# Editing a minibinder against an immunity protein 35 domain

The target was an immunity protein 35 domain-containing protein from Alphaproteobacteria, and its sequence here may represent a single domain. The binding site lay mostly on loops, with contributions from helices and a strand.

Target sequence: MNEETATAAFTAFLVRKQTALGEELGRVPIPAERLSAGWAFYYQSSAYLETGNFGDQLVGLGPAVIKDDGTVIEGGSLDRQPEKLLSREG

Starting minibinder, 89 residues: GPPAVHRAVMREVDEDGTEWVYGARPPKDGDELAVEALRRLDPSRWIAYRAERPPVLTDEELTATLVDEDGNRIEVTIPREALASVLAQ

Co-folded model of the target and the binder:
Amino acid sequence: MNEETATAAFTAFLVRKQTALGEELGRVPIPAERLSAGWAFYYQSSAYLETGNFGDQLVGLGPAVIKDDGTVIEGGSLDRQPEKLLSREG
Amino acid sequence: GPPAVHRAVMREVDEDGTEWVYGARPPKDGDELAVEALRRLDPSRWIAYRAERPPVLTDEELTATLVDEDGNRIEVTIPREALASVLAQ
């Protein structure tokens, strides 16, 4: 899966996640990370990304991994190595 | 397990200039009060620490031993006042 397609899948995940949380979310402005069989993205409250105020920060978010087969894996804050998420079934 | 999301309740900068952010989640559905600490590595990356055991909450403060993915431990203290919004829910 190329980066453009992975980014579109991540954006769809982000819309679902913000609906579930009741909080507007945005992509952390770092390059998508290419994994052995997928892509990793990071996200945060849009308010925090715009203001930097810690009171707007969400705690507990982790990487979102888009596998090359299209599966979306939501990691948590302890998942520091997104490559390891590729083995999860979503 | 599935990711748990907390609202930030306290921020501090330690003696080395390292930024820490602490989040808490109220007890619900039989779950206990949960606490997570984030240590900033760089502008975009944080190391998370979570409790292996329930935090201890007194009239004055919450205390906990938090552990990262690699087993590194920290001891944290959060004044009860910082938890007011979480405890009122």
């Amino acid at each position: 899966m190329n980066e453009e397609t992975a980014t579109a899948a991540f954006t769809a995940f982000l819309v679902r996640k913000q609906t579930a949380l009741g909080e507007e979310l945005g992509r952390v402005p770092i390059p998508a990370e290419r994994l052995s069989a997928g892509w990793a993205f990071y996200y945060q409250s849009s308010a925090y990304l715009e203001t930097g105020n810690f009171g707007d920060q969400l705690v507990g978010l982790g990487p979102a991994v888009i596998k090359d087969d299209g599966t979306v894996i939501e990691g948590g804050s302890l998942d520091r190595q997104p490559e390891k998420l590729l083995s999860r079934e979503g | 397990g599935p990711p748990a999301v907390h609202r930030a309740v306290m921020r501090e900068v330690d003696e080395d200039g390292t930024e820490w952010v602490y989040g808490a989640r109220p007890p619900k559905d039989g779950d206990e009060l949960a606490v997570e600490a984030l240590r900033r590595l760089d502008p975009s990356r944080w190391i998370a620490y979570r409790a292996e055991r329930p935090p201890v909450l007194t009239d004055e403060e919450l205390t906990a031993t938090l552990v990262d993915e690699d087993g590194n431990r920290i001891e944290v203290t959060i004044p009860r006042e910082a938890l007011a919004s979480v405890l009122a829910q």

At the centre of the site ran the target loop from Gln57 to Leu61. Binder His6 and Ala8 formed backbone hydrogen bonds with target Val59 and Gln57, respectively, while binder Arg7 made a salt bridge with target Glu23. A second target loop, carrying Ser77, Leu78 and Arg80, met the binder's third and fourth strands and an acidic loop.

All structures and effects described here came from a structure prediction model, and binding was never measured. Each candidate was compared with the parent sequence, meaning the best design up to that point.

## Candidate 1: R25E/V56E

Predicted affinity was far lower with R25E/V56E, and the binder could not be placed reliably. Neither Arg25, on its second strand, nor Val56, in a loop, had touched the target consistently, so contacts did not explain the loss. The added negative charge may have disturbed the fold or repelled the target.

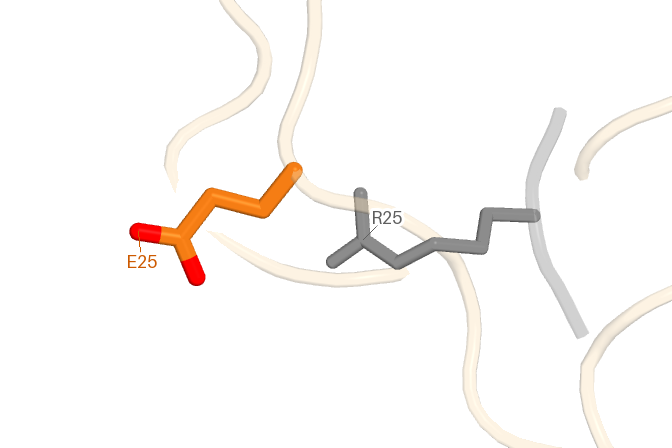
R25E is overlaid on the parent's pose, old side chain gray and new orange, with no target residue (blue in other close-ups) near enough to draw. Dashes in these pictures mark polar contacts in a single prediction; some don't hold up in repeat predictions, and the text doesn't count them.

## Candidate 2: D70E

D70E left predicted affinity essentially unchanged and was not kept. Binder Asp70, in the acidic loop, had formed a salt bridge with target Arg80, whereas the longer glutamate found no stable partner. That bridge therefore seemed to contribute little.

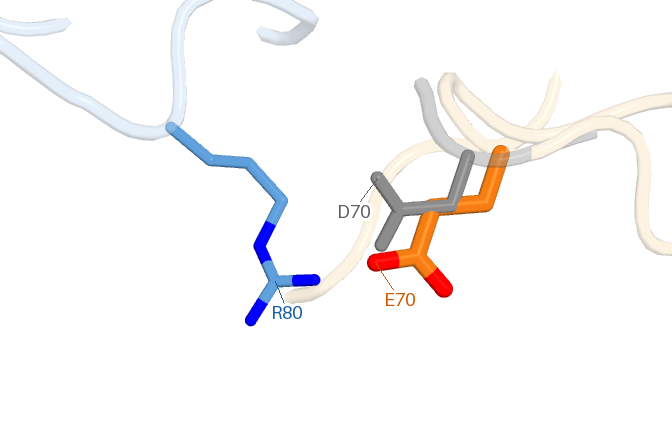
D70E is shown beside target Arg80.

## Candidate 3: R25E/D70E

Combining R25E with D70E gave much lower predicted affinity, and no dependable complex emerged. Because D70E alone had been neutral and both candidates carrying R25E had fared badly, the charge reversal was the likely cause. Binder Arg25 had no steady partner on the target, so any such effect was presumably indirect.

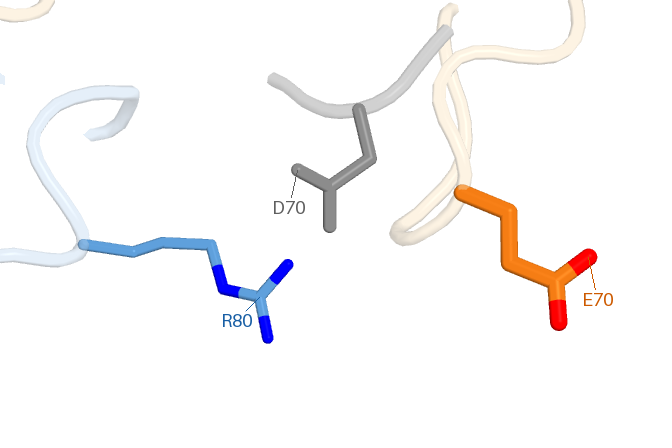
D70E is overlaid on the parent's pose near target Arg80.

## Candidate 4: H6L

With H6L, predicted affinity was higher, and this candidate became the parent sequence. Binder His6, in the loop before the first strand, had rested against target Val59 and made an extra hydrogen bond to its backbone. Leucine gave up that extra bond but retained the packing and the backbone-to-backbone bond. A nonpolar side chain probably suited the valine better than a polar ring, which is costly to remove from water.

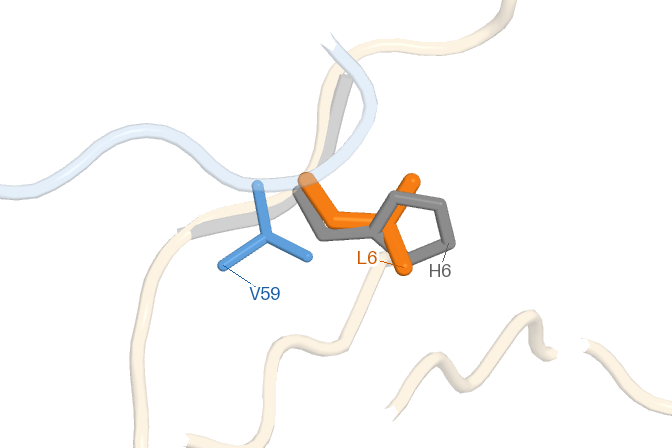
H6L is shown with target Val59.

## Candidate 5: V9S/V67E

The V9S/V67E pair lowered predicted affinity and was dropped. Binder positions 9 and 67, on the first and fifth strands, only grazed target Phe54 and Leu78, respectively, before and after. Elsewhere, binder Val21 lost its packing against target Gln57. Valine favors strands, so the polar replacements may have loosened the sheet, although their effects could not be separated.

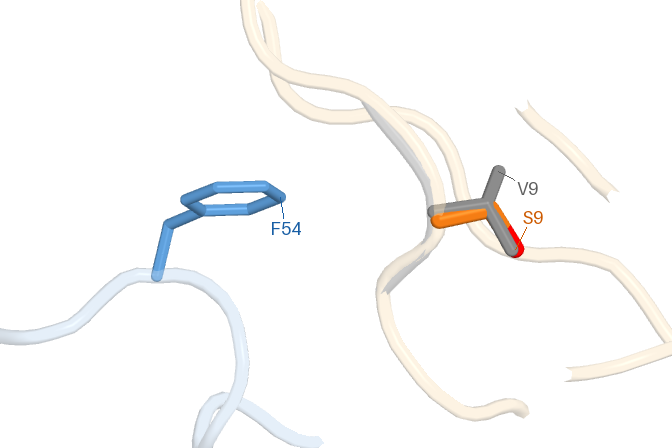
V9S appears next to target Phe54.

## Candidate 6: M10K/D42G

Predicted affinity rose with M10K/D42G, and both edits were carried forward. Lys10, on the binder's first strand, brushed target Phe54 as lightly as methionine had. Position 42, on the third strand, had no lasting target contact as either aspartate or glycine. The contacts offered no explanation, though both edits made the binder less negative, which may have helped.

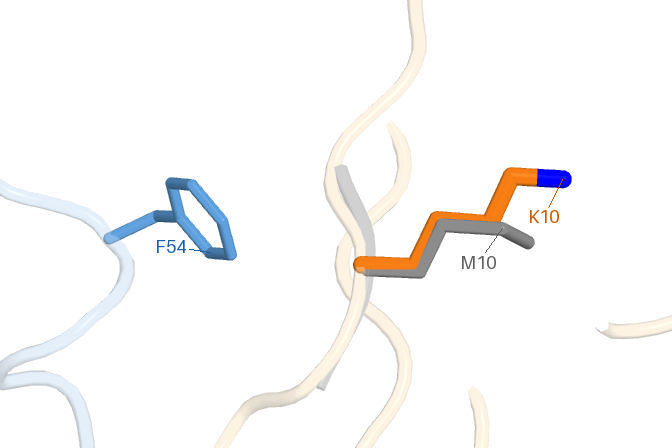
M10K is drawn with target Phe54.

## Candidate 7: D70E

On the updated parent sequence, D70E again made no appreciable difference to predicted affinity, and Asp70 stayed. This time binder Glu70 preserved the salt bridge with target Arg80. Getting the same outcome with and without the bridge strengthened the inference that it was dispensable.

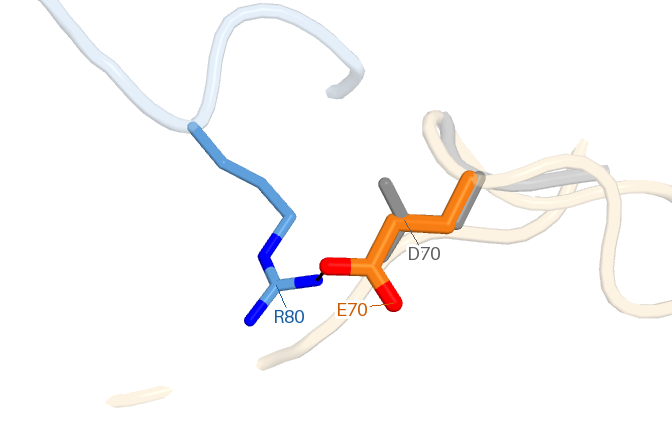
D70E appears alongside target Arg80.

## Candidate 8: A8V

A8V sent predicted affinity far lower, leaving no trustworthy binding arrangement. Ala8, on the binder's first strand, had nestled against target Phe54 and Gln57 while bonding to the Gln57 backbone. Valine's extra methyl groups probably did not fit where the two backbones approached so closely.

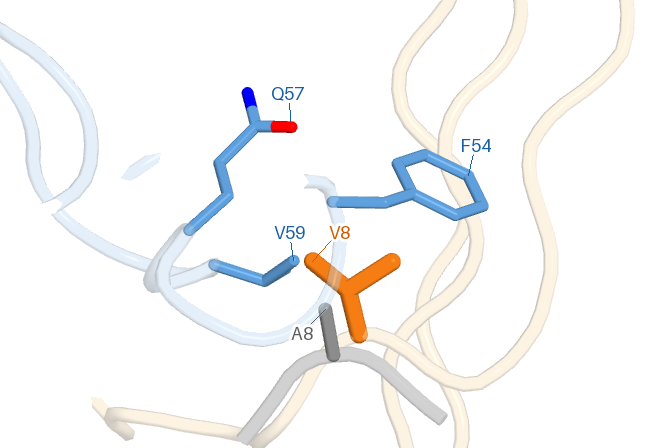
A8V is shown among target Phe54, Gln57 and Val59.

## Candidate 9: S44N/D68M

S44N/D68M produced higher predicted affinity and became the parent sequence. In a binder loop, Ser44 had only skimmed target Val28 and Ile30, whereas the larger asparagine lay against both and against Pro29. On the fifth strand, Asp68 had marginal contact with target Leu78, and methionine only brushed Leu78 and Arg80.

Binder Trp46 also gained packing against target Gln57, while the bridge from binder Asp70 to target Arg80 disappeared. Broader packing plausibly explained the gain, but neither edit was tested alone.

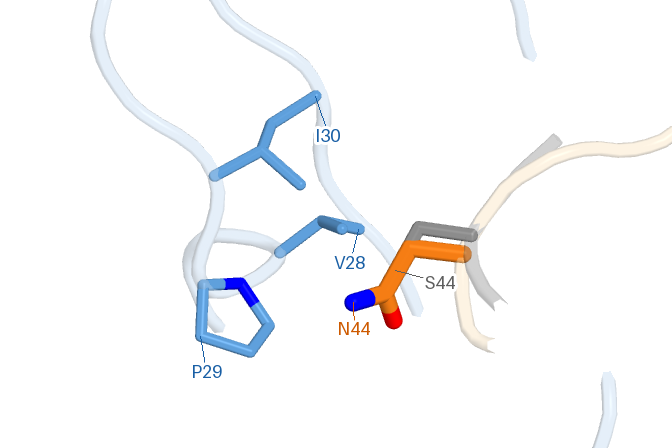
S44N is shown with target Val28, Pro29 and Ile30.

## Candidate 10: L6I

Predicted affinity was lower after L6I, so leucine remained. Binder Ile6 kept both the backbone hydrogen bond and the packing with target Val59, leaving no lost contact to blame. Isoleucine is similarly hydrophobic but branches nearer the backbone, which suggested that shape mattered here too.

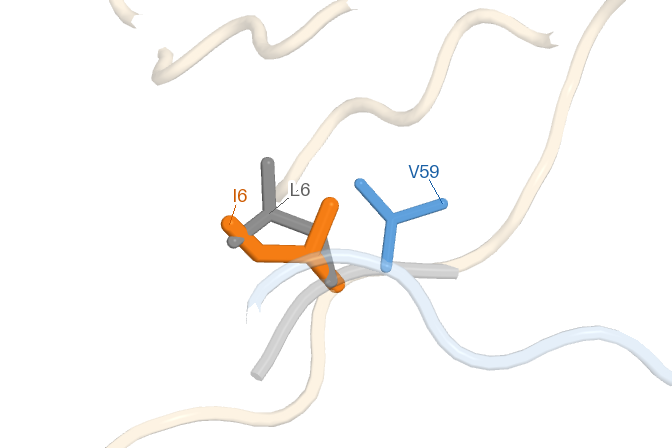
L6I is drawn beside target Val59.

## Candidate 11: K10Q/E36V

K10Q/E36V had much lower predicted affinity, and its position on the target was uncertain. Binder Lys10 had scarcely reached target Phe54, but Glu36, on the third strand, had packed against target Val59 and hydrogen-bonded to Ser77. Valine's short, nonpolar side chain could not supply that bond, making E36V the likelier cause, though this pair did not isolate it.

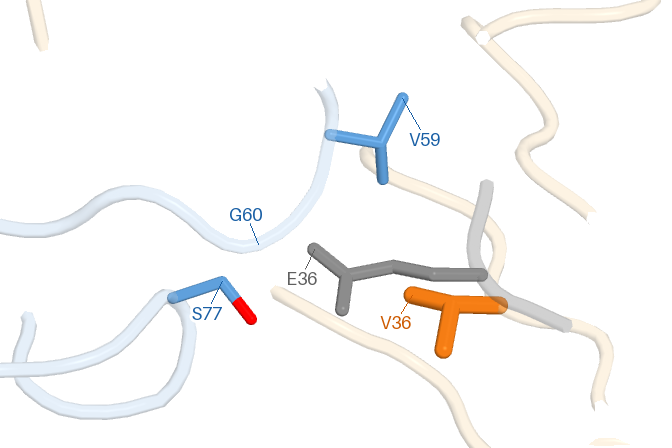
E36V appears with target Val59, Gly60 and Ser77.

## Candidate 12: E36Y

On its own, E36Y lowered predicted affinity sharply, and the model found no convincing complex. Tyrosine can form hydrogen bonds, but its rigid ring probably could not fit beside target Val59 and reach Ser77 as glutamate had. Together with the valine result, this suggested a need for a slender, flexible hydrogen-bond acceptor at binder position 36.

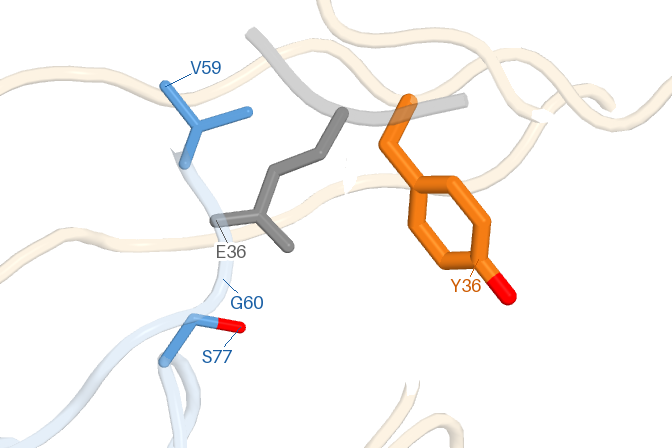
E36Y is shown near target Val59, Gly60 and Ser77.

## Candidate 13: L6H/R7E

Far lower predicted affinity followed L6H/R7E, with no reliable placement of the binder. L6H restored the less favorable histidine beside target Val59. Binder Arg7, on the first strand, had paired with target Glu23 and leaned on Leu58, and a glutamate there would be expected to repel Glu23. Since earlier designs had docked with His6, the charge reversal probably accounted for much of the loss.

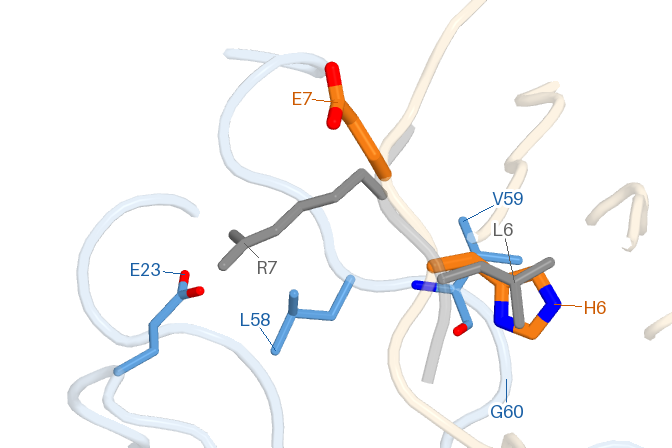
L6H/R7E is overlaid on the parent's pose with target Glu23, Leu58, Val59 and Gly60.

## Candidate 14: G23K/R50S

Predicted affinity fell steeply with G23K/R50S, and the binding mode was unresolved. Gly23, on the binder's second strand, had just touched target Val59, so lysine may have crowded the interface. Arg50, on the fourth strand, had hydrogen-bonded to target Ser77 and packed against Leu78, both probably beyond serine's reach. Either edit could have been responsible.

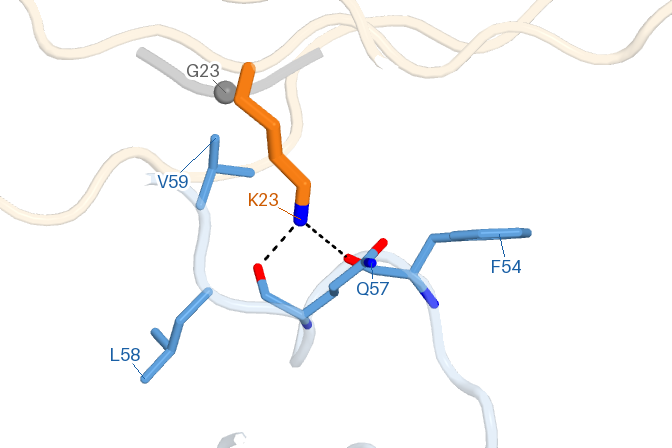
G23K is drawn with target Phe54, Gln57, Leu58 and Val59.

## Candidate 15: A4L/L6F

For A4L/L6F, predicted affinity was much lower. Binder loop position 4 still only grazed target Val59 and Gly60, and Phe6 retained leucine's backbone bond and packing with Val59. However, packing was lost between binder Arg7 and target Leu58, and between binder Trp46 and target Gln57. Extra bulk at one or both positions may have shifted the binder.

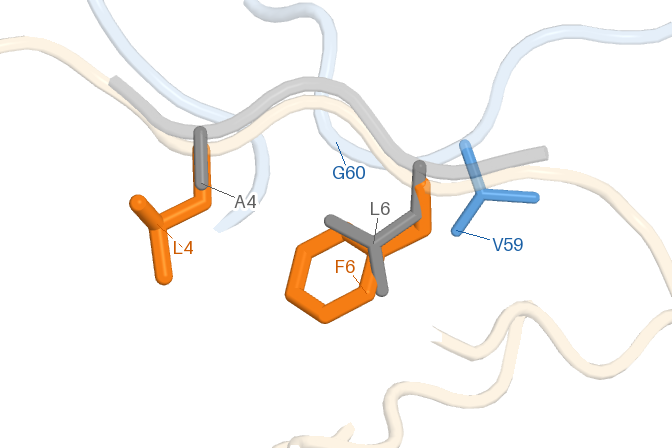
A4L/L6F is shown beside target Val59 and Gly60.

## Candidate 16: A48E

A48E resulted in far lower predicted affinity and no well-defined complex. Ala48, on the binder's fourth strand, had sat against target Ser77. Glutamate probably forced both bulk and a poorly solvated charge into a space suited to a methyl group.

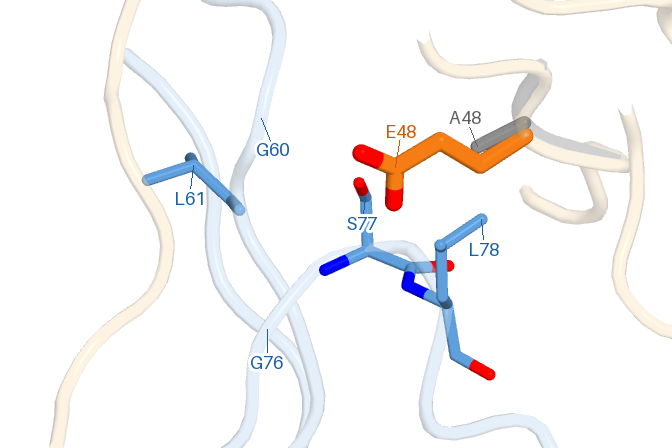
A48E is overlaid on the parent's pose among target Gly60, Leu61, Gly76, Ser77 and Leu78.

## The resulting design

Candidate 9 was the best overall, carrying H6L/M10K/D42G/S44N/D68M. Its predicted affinity was far higher than the starting design's, and its interface was modelled with confidence.

Final sequence: GPPAVLRAVKREVDEDGTEWVYGARPPKDGDELAVEALRRLGPNRWIAYRAERPPVLTDEELTATLVMEDGNRIEVTIPREALASVLAQ

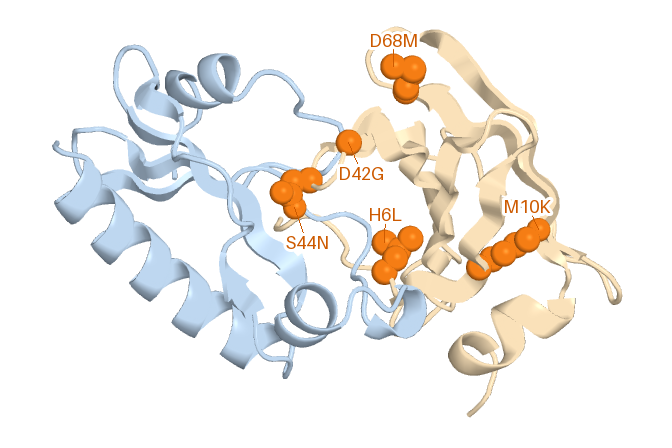
The whole final complex is shown with the target pale blue, the binder pale orange and side chains that differ from the start as orange spheres.

## What this target wanted from a binder

The predictions favored backbone pairing of binder positions 6 and 8 with target Val59 and Gln57. Leucine was the best residue tried at 6, and alanine was strongly preferred to valine at 8. Between them, a positive side chain at 7 appeared to suit target Glu23. Around target Ser77, the favored arrangement was a flexible acceptor at binder position 36, a small residue at 48 and, less certainly, a long donor such as arginine at 50.

Binder Pro3, Val5, Arg11, Val21, Leu38, Trp46, Ile47 and Glu69 supplied further contacts but were never varied. Asn44 extended the packing to target Val28 through Ile30, although its benefit was seen only together with D68M. The salt bridge from binder Asp70 seemed optional.

The predictions argued against bulk at binder positions 8 and 48, isoleucine at 6 and replacement of Glu36. On the weaker evidence of paired edits, they also disfavored glutamate at 7 or 25, added bulk at 4 and 6, and polar replacements for strand residues Val9 and Val67.